# Fitting a helical minibinder to peptidoglycan recognition protein 9

The site on peptidoglycan recognition protein 9 from Deltocephalinae posed a mixed chemical problem: aromatic and aliphatic side chains lay among acids and bases. A binder had to cover the oily surface without stranding the charges beside it. The starting design was a 71-residue minibinder with two helices joined by a loop.

Target sequence: MEPEDAHELAEDVDLITREEWGAVEPRDAKIIKLPAFHVIFTYCTDAELRKWPLCKTQEECSKTMQDMQKYYMEEENIRDIPYNFVVGGDGRMYEGRGWYLRPAKNKNWTCIYGTSIEIAYMGDHHAKRPHKKMWRAAWDFIVFAVMNNLLARDYEFIENYDQERLDAIQRTKPWYKQYYHYMGV

Starting binder: METKKEKKEKKEIRKILKFFIKLKKKVLDELVEEYWSVLSKNSLKSYLIAQQIGKTINFIIDLLEIYKKNA

Folding the sequences together gives this model.
Amino acid sequence: MEPEDAHELAEDVDLITREEWGAVEPRDAKIIKLPAFHVIFTYCTDAELRKWPLCKTQEECSKTMQDMQKYYMEEENIRDIPYNFVVGGDGRMYEGRGWYLRPAKNKNWTCIYGTSIEIAYMGDHHAKRPHKKMWRAAWDFIVFAVMNNLLARDYEFIENYDQERLDAIQRTKPWYKQYYHYMGV
Amino acid sequence: METKKEKKEKKEIRKILKFFIKLKKKVLDELVEEYWSVLSKNSLKSYLIAQQIGKTINFIIDLLEIYKKNA
């Protein structure tokens, strides 16, 4: 595949790694068993995401990632930034906990975190939807993830911790629970 | 070993697949915009559009898998 085609077709995603944005090492975290079966998108209900101005460059977004990580580790006593990935206002993906470590934002949802990836959009989206380059980056990342067996092909997505959506998924796909119970998740 | 004819056929197949992948990504864009326009206004309609988004993504994935087989 030509490099230009790989980027255009979302085969080679633009992911800013922990090293690239200057993450500190996490203290401890529980693992995800891949492939994941749930994607949680967070963009309009998380007050902490609204604290920082929407970044517009890789330098600004990297600084915001550092500030967010520091905030969660020091003020919330969470072992790392709680999201697996974060979408910057520059349309780039930023690696939080990555593919292998569970999200940690909402303790009431630990029952599915062993099968979940959380993707957060930087900025305040209460009154204004994420910009097209941001949500396009997130959906291109989903395509990449399914192609590489990081997400199951029949994955489900949940926005802003919508409990009715989770309940509906669990009614129609109870085998996820049985599968991960057997694997000790 | 691939023949010269087989290499040309694969290149034509990849060109056609690239066109349809781009077309389906435009459909995805329209679905996401429609989804946002009805979110918090019509929960049934937003749910149905979310299902269409998932199906469109799966179709794009099918095309990408064929594209990789012809790389």

All structures and binding effects described here were computed, and none was measured. Each trial was made from the current lead, the best design up to that point, and compared with it.

## The surface around target Y155 and F157

In trial 1, the binder substitution A50S left predicted binding about the same. Serine rested against target F157 as alanine had, and its hydroxyl found no hydrogen-bond partner on the target. The current lead kept alanine.

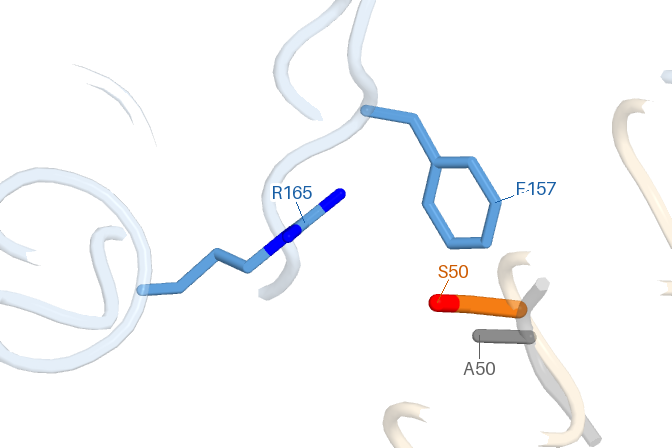
Binder A50S beside target F157 and R165, with the old side chain gray, the new one orange and target residues blue. In every panel, a dashed line is a polar contact in that particular model; some don't hold up in repeat predictions, and the text doesn't count them.

Trial 2 combined G54T and A71V, and the variant was predicted to bind better. Glycine in helix 2 had made no lasting contact, whereas threonine reached target Y155. Position 71 only grazed target M1 before and after. Filling space beside the tyrosine seemed the likelier cause, although neither substitution was tested alone. Both were carried forward.

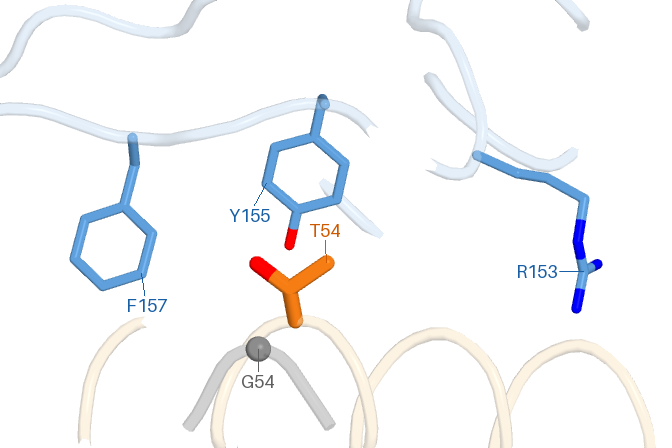
Binder G54T with target R153, Y155 and F157.

With Y35K, S40D and I53V, trial 3 was predicted to bind far worse and was discarded. Binder Y35 had lain against target F157 and E159, and binder I53 against target W139 and F157, while S40 had no consistent partner. The variant could not be placed reliably on the target. Reduced nonpolar coverage of F157 was a plausible cause, but no single substitution could be blamed.

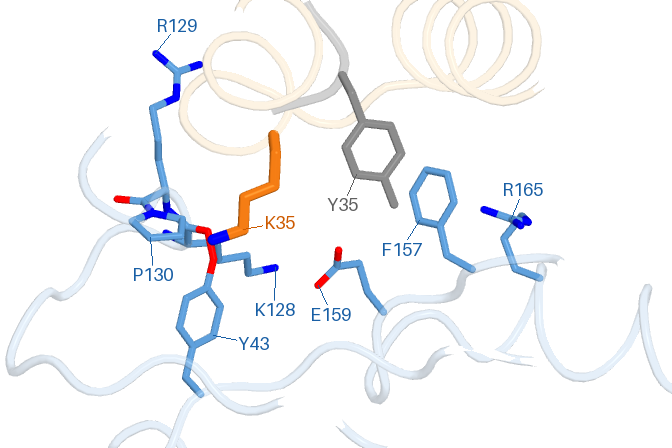
Binder Y35K, overlaid on the earlier design's pose, near target F157, E159 and R165.

## The connecting loop and the target's acidic edge

Trial 4 introduced K18R, S40N and I57V, which together were predicted to bind better. In the binder's loop, asparagine formed hydrogen bonds to the backbone of target Y161, Q163 and E164, where serine had been unengaged. Valine preserved isoleucine's contacts with target W139 and V143. Arginine leaned on target L9, giving up lysine's salt bridges to target D5 and E8. The loop bonds may have helped, but the credit could not be divided. This variant became the current lead.

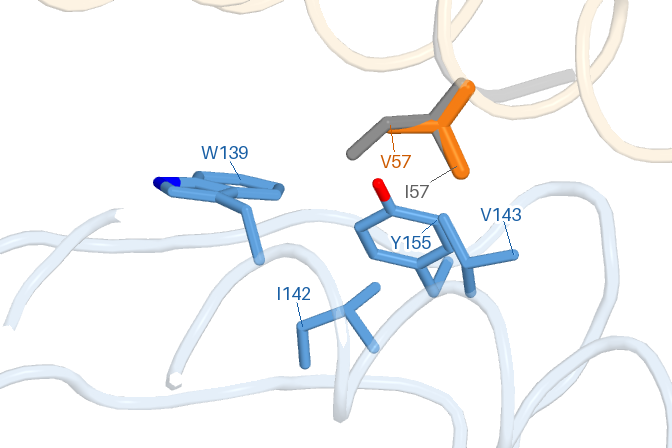
Binder I57V among target W139, I142, V143 and Y155.

S43T, in trial 5, made no appreciable difference to predicted binding. Serine and threonine, near the start of helix 2, each touched target E164 and hydrogen-bonded with it, so the extra methyl group apparently added little. Serine stayed.

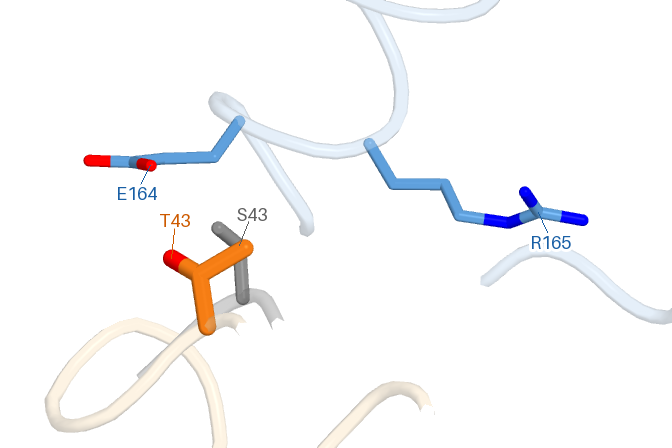
Binder S43T beside target E164 and R165.

The L39F variant of trial 6 was predicted to bind worse. Leucine in the loop had touched target E159 and D162, but phenylalanine reached only E159. Neighboring binder N40 also lost its bonds to the backbone of target Y161 and Q163, suggesting that the rigid ring disturbed the loop's fit. Leucine was retained.

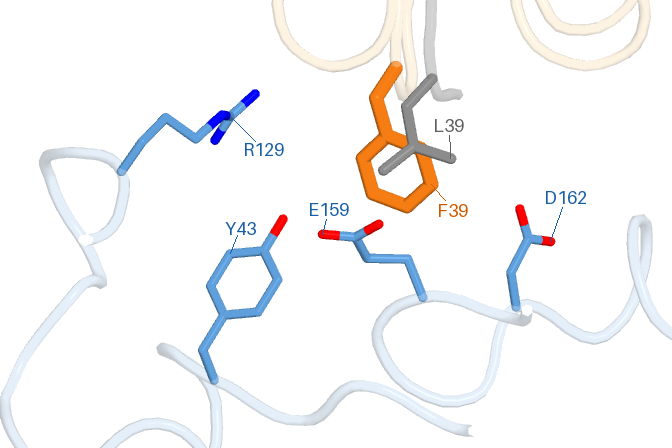
Binder L39F with target Y43, R129, E159 and D162.

Trial 7 brought together S37P, N40D and V71I; it was predicted to bind worse and was dropped. Aspartate touched target Y161 but lost asparagine's backbone hydrogen bonds. It lacks the amide donor and may also have been repelled by target D162 and E164. Proline, which only brushed target R129, could have strained helix 1, while isoleucine gained contact with target D5. Their separate effects remained unknown.

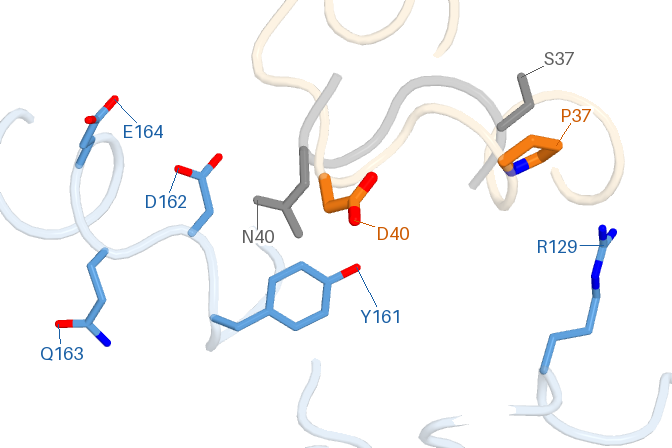
Binder N40D and S37P near target R129, Y161, D162, Q163 and E164.

## The target's N-terminus and nonpolar center

In trial 8, R14K was predicted to bind about as well as the current lead and was not adopted. Arginine in helix 1 had only skimmed target D5, and lysine made no persistent contact, so little seemed to be at stake.

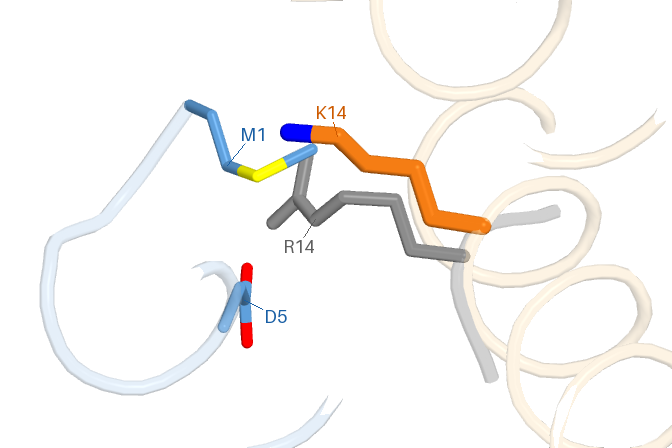
Binder R14K near target M1 and D5.

V57W, in trial 9, was predicted to bind far worse. Valine in helix 2 had nestled against target W139 and V143, but with tryptophan no dependable binding arrangement emerged. Since isoleucine and valine had both been accommodated, the large indole ring probably exceeded the available space. Valine remained.

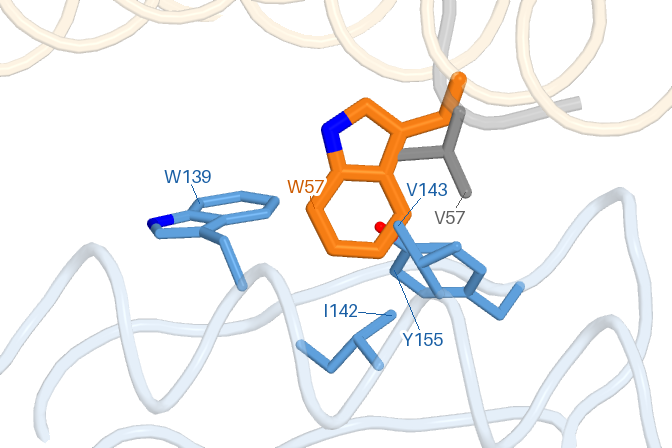
Binder V57W among target W139, I142, V143 and Y155.

Trial 10 tested R14I, and predicted binding was essentially unchanged. Isoleucine lost arginine's faint contact with target D5 and found no replacement. Even the positive charge therefore appeared dispensable at this peripheral position. The current lead stood.

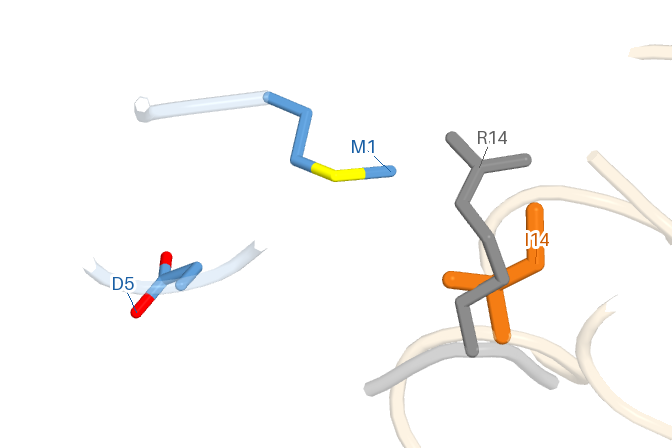
Binder R14I near target M1 and D5.

## Helix 2 against target V143 and R153

The N58S variant of trial 11 was predicted to bind better. Asparagine had touched target R153 and hydrogen-bonded to its backbone. Serine made both a backbone-mediated bond and a further hydrogen bond with that arginine, while binder I61 gained contact with it and binder E65 formed a salt bridge to it. The smaller side chain may have let R153 settle among these partners. N58S was carried forward.

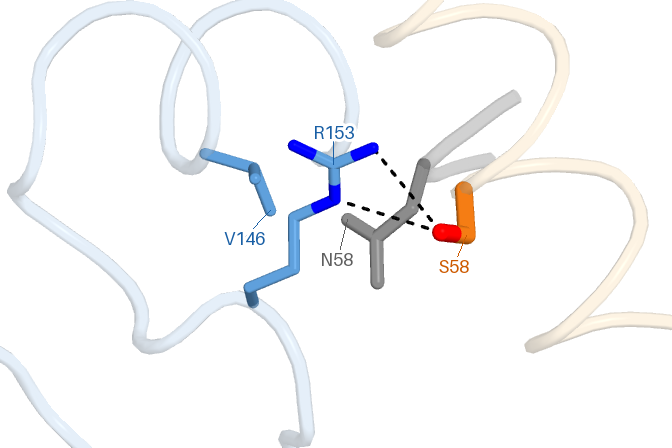
Binder N58S beside target V146 and R153.

Trial 12, comprising K25R, L39M and D62N, was predicted to bind worse. Asparagine replaced aspartate's salt bridge to target R153 with a hydrogen bond, and binder S58 lost a bond to the same residue. Arginine kept lysine's salt bridge to target D140 but not its backbone-mediated bond with target R136. Methionine touched target E159 as leucine had. Weaker charge pairing at R153 was a reasonable but unisolated explanation, and none of the substitutions was kept.

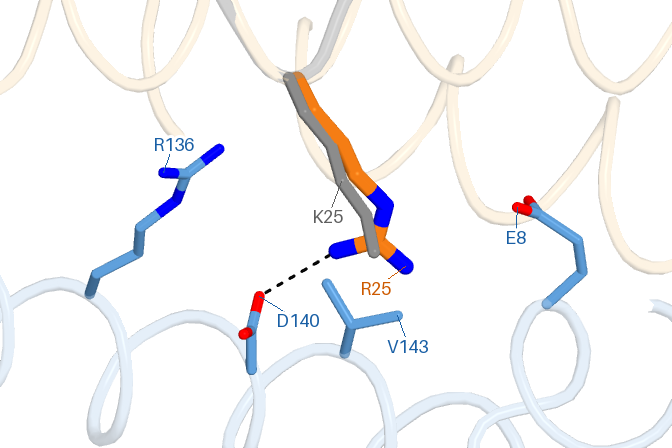
Binder K25R with target E8, R136, D140 and V143.

In trial 13, I60N was predicted to bind far worse and was set aside. Both side chains only grazed target V143, and the loss of binder K25's bond with target R136 hardly explained so large an effect. Isoleucine may have supported the binder's own helical packing, which a polar amide would do poorly.

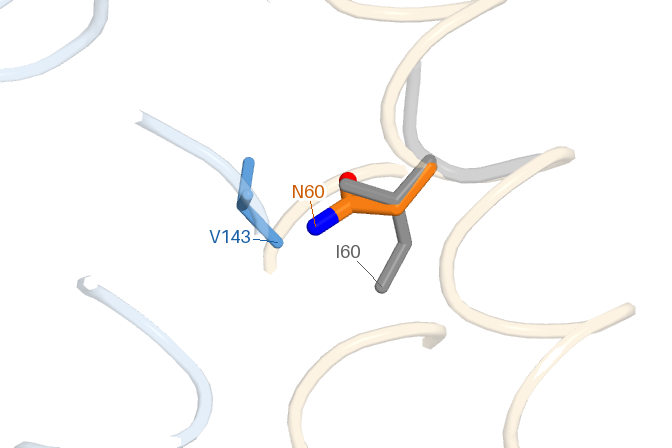
Binder I60N beside target V143.

With I61V, trial 14 was predicted to bind better. Valine retained isoleucine's contacts with target V146, M147 and R153. Along the same helix, binder T54 gained contact with target D154 and a hydrogen bond to the backbone of target Y155, and binder V57 met target V143. Trimming the side chain may have let helix 2 sit more snugly. The variant became the current lead.

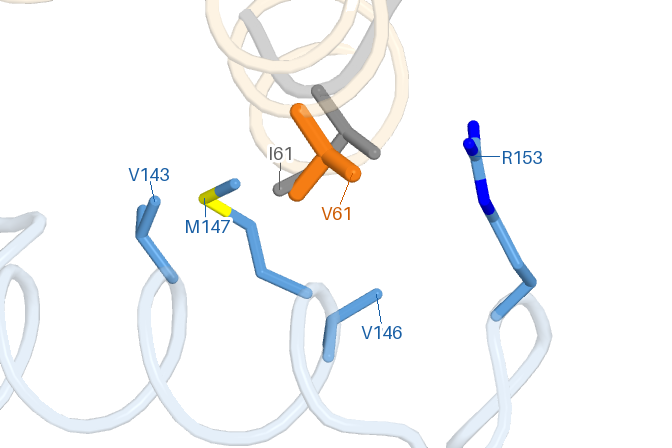
Binder I61V among target V143, V146, M147 and R153.

## The rim at target R129 and E11

Trial 15 combined W36F, S37D and V71R, with little net change in predicted binding. Phenylalanine preserved tryptophan's contacts with target R129, P130 and W135. Aspartate and arginine, at previously unengaged positions, formed salt bridges to target R129 and E11, respectively. However, binder K25 and D29 lost their bridges to target D140 and K132, perhaps offsetting those gains. The substitutions were not adopted.

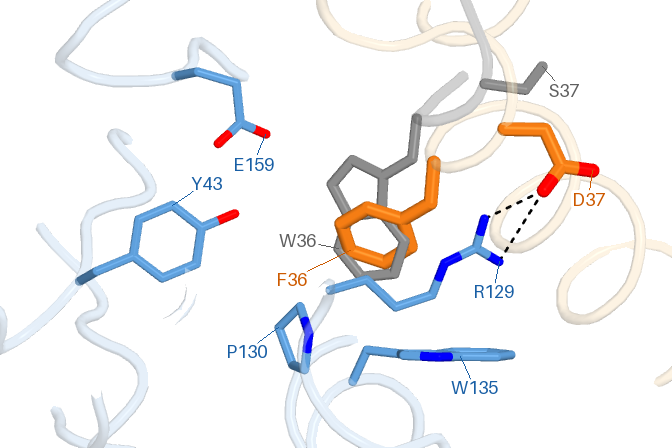
Binder W36F and S37D near target R129, P130 and W135.

## What the predictions favor

The best design overall came from trial 14. It carried K18R, S40N, G54T, I57V, N58S, I61V and A71V, and was predicted to bind far better than the starting design, with a confidently modelled interface.

Final binder: METKKEKKEKKEIRKILRFFIKLKKKVLDELVEEYWSVLNKNSLKSYLIAQQITKTVSFIVDLLEIYKKNV

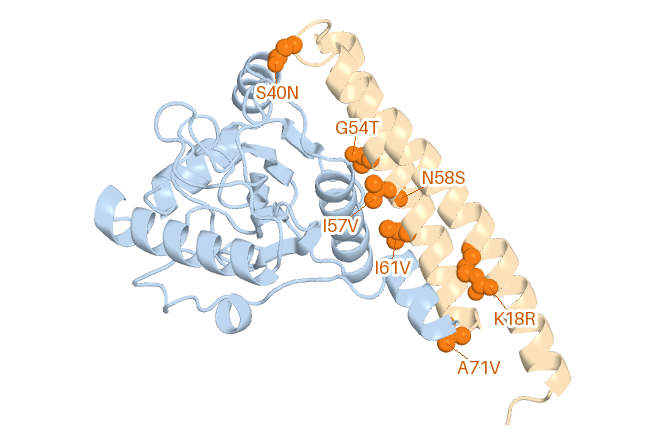
The final complex, with the target pale blue, the binder pale orange and side chains that differ from the start as orange spheres.

The predictions favored compact nonpolar side chains at binder positions 57 and 61, facing target W139, V143, V146 and M147, along with isoleucine at 60. The favored designs also covered target Y155 with binder T54, target F157 with binder Y35 and I53, and target W135 with an aromatic residue at binder position 36.

Target R153 was best served by a small hydroxyl side chain at binder position 58, with acids at 62 and 65, while binder K25 and D29 paired with charges opposite helix 1. In the loop, the predictions preferred leucine at 39 and possibly asparagine at 40, although the latter's hydrogen bonds did not persist in the final model. Binder positions 14, 43 and 50 tolerated the substitutions tried, and extra salt bridges at the rim brought no net gain.

The predictions argued against bulky rings at binder positions 39 and 57 and a polar amide at 60. Less certainly, because these came with other substitutions, they discouraged aspartate at 40, loss of the charge at 62 and reduced nonpolar coverage of target F157.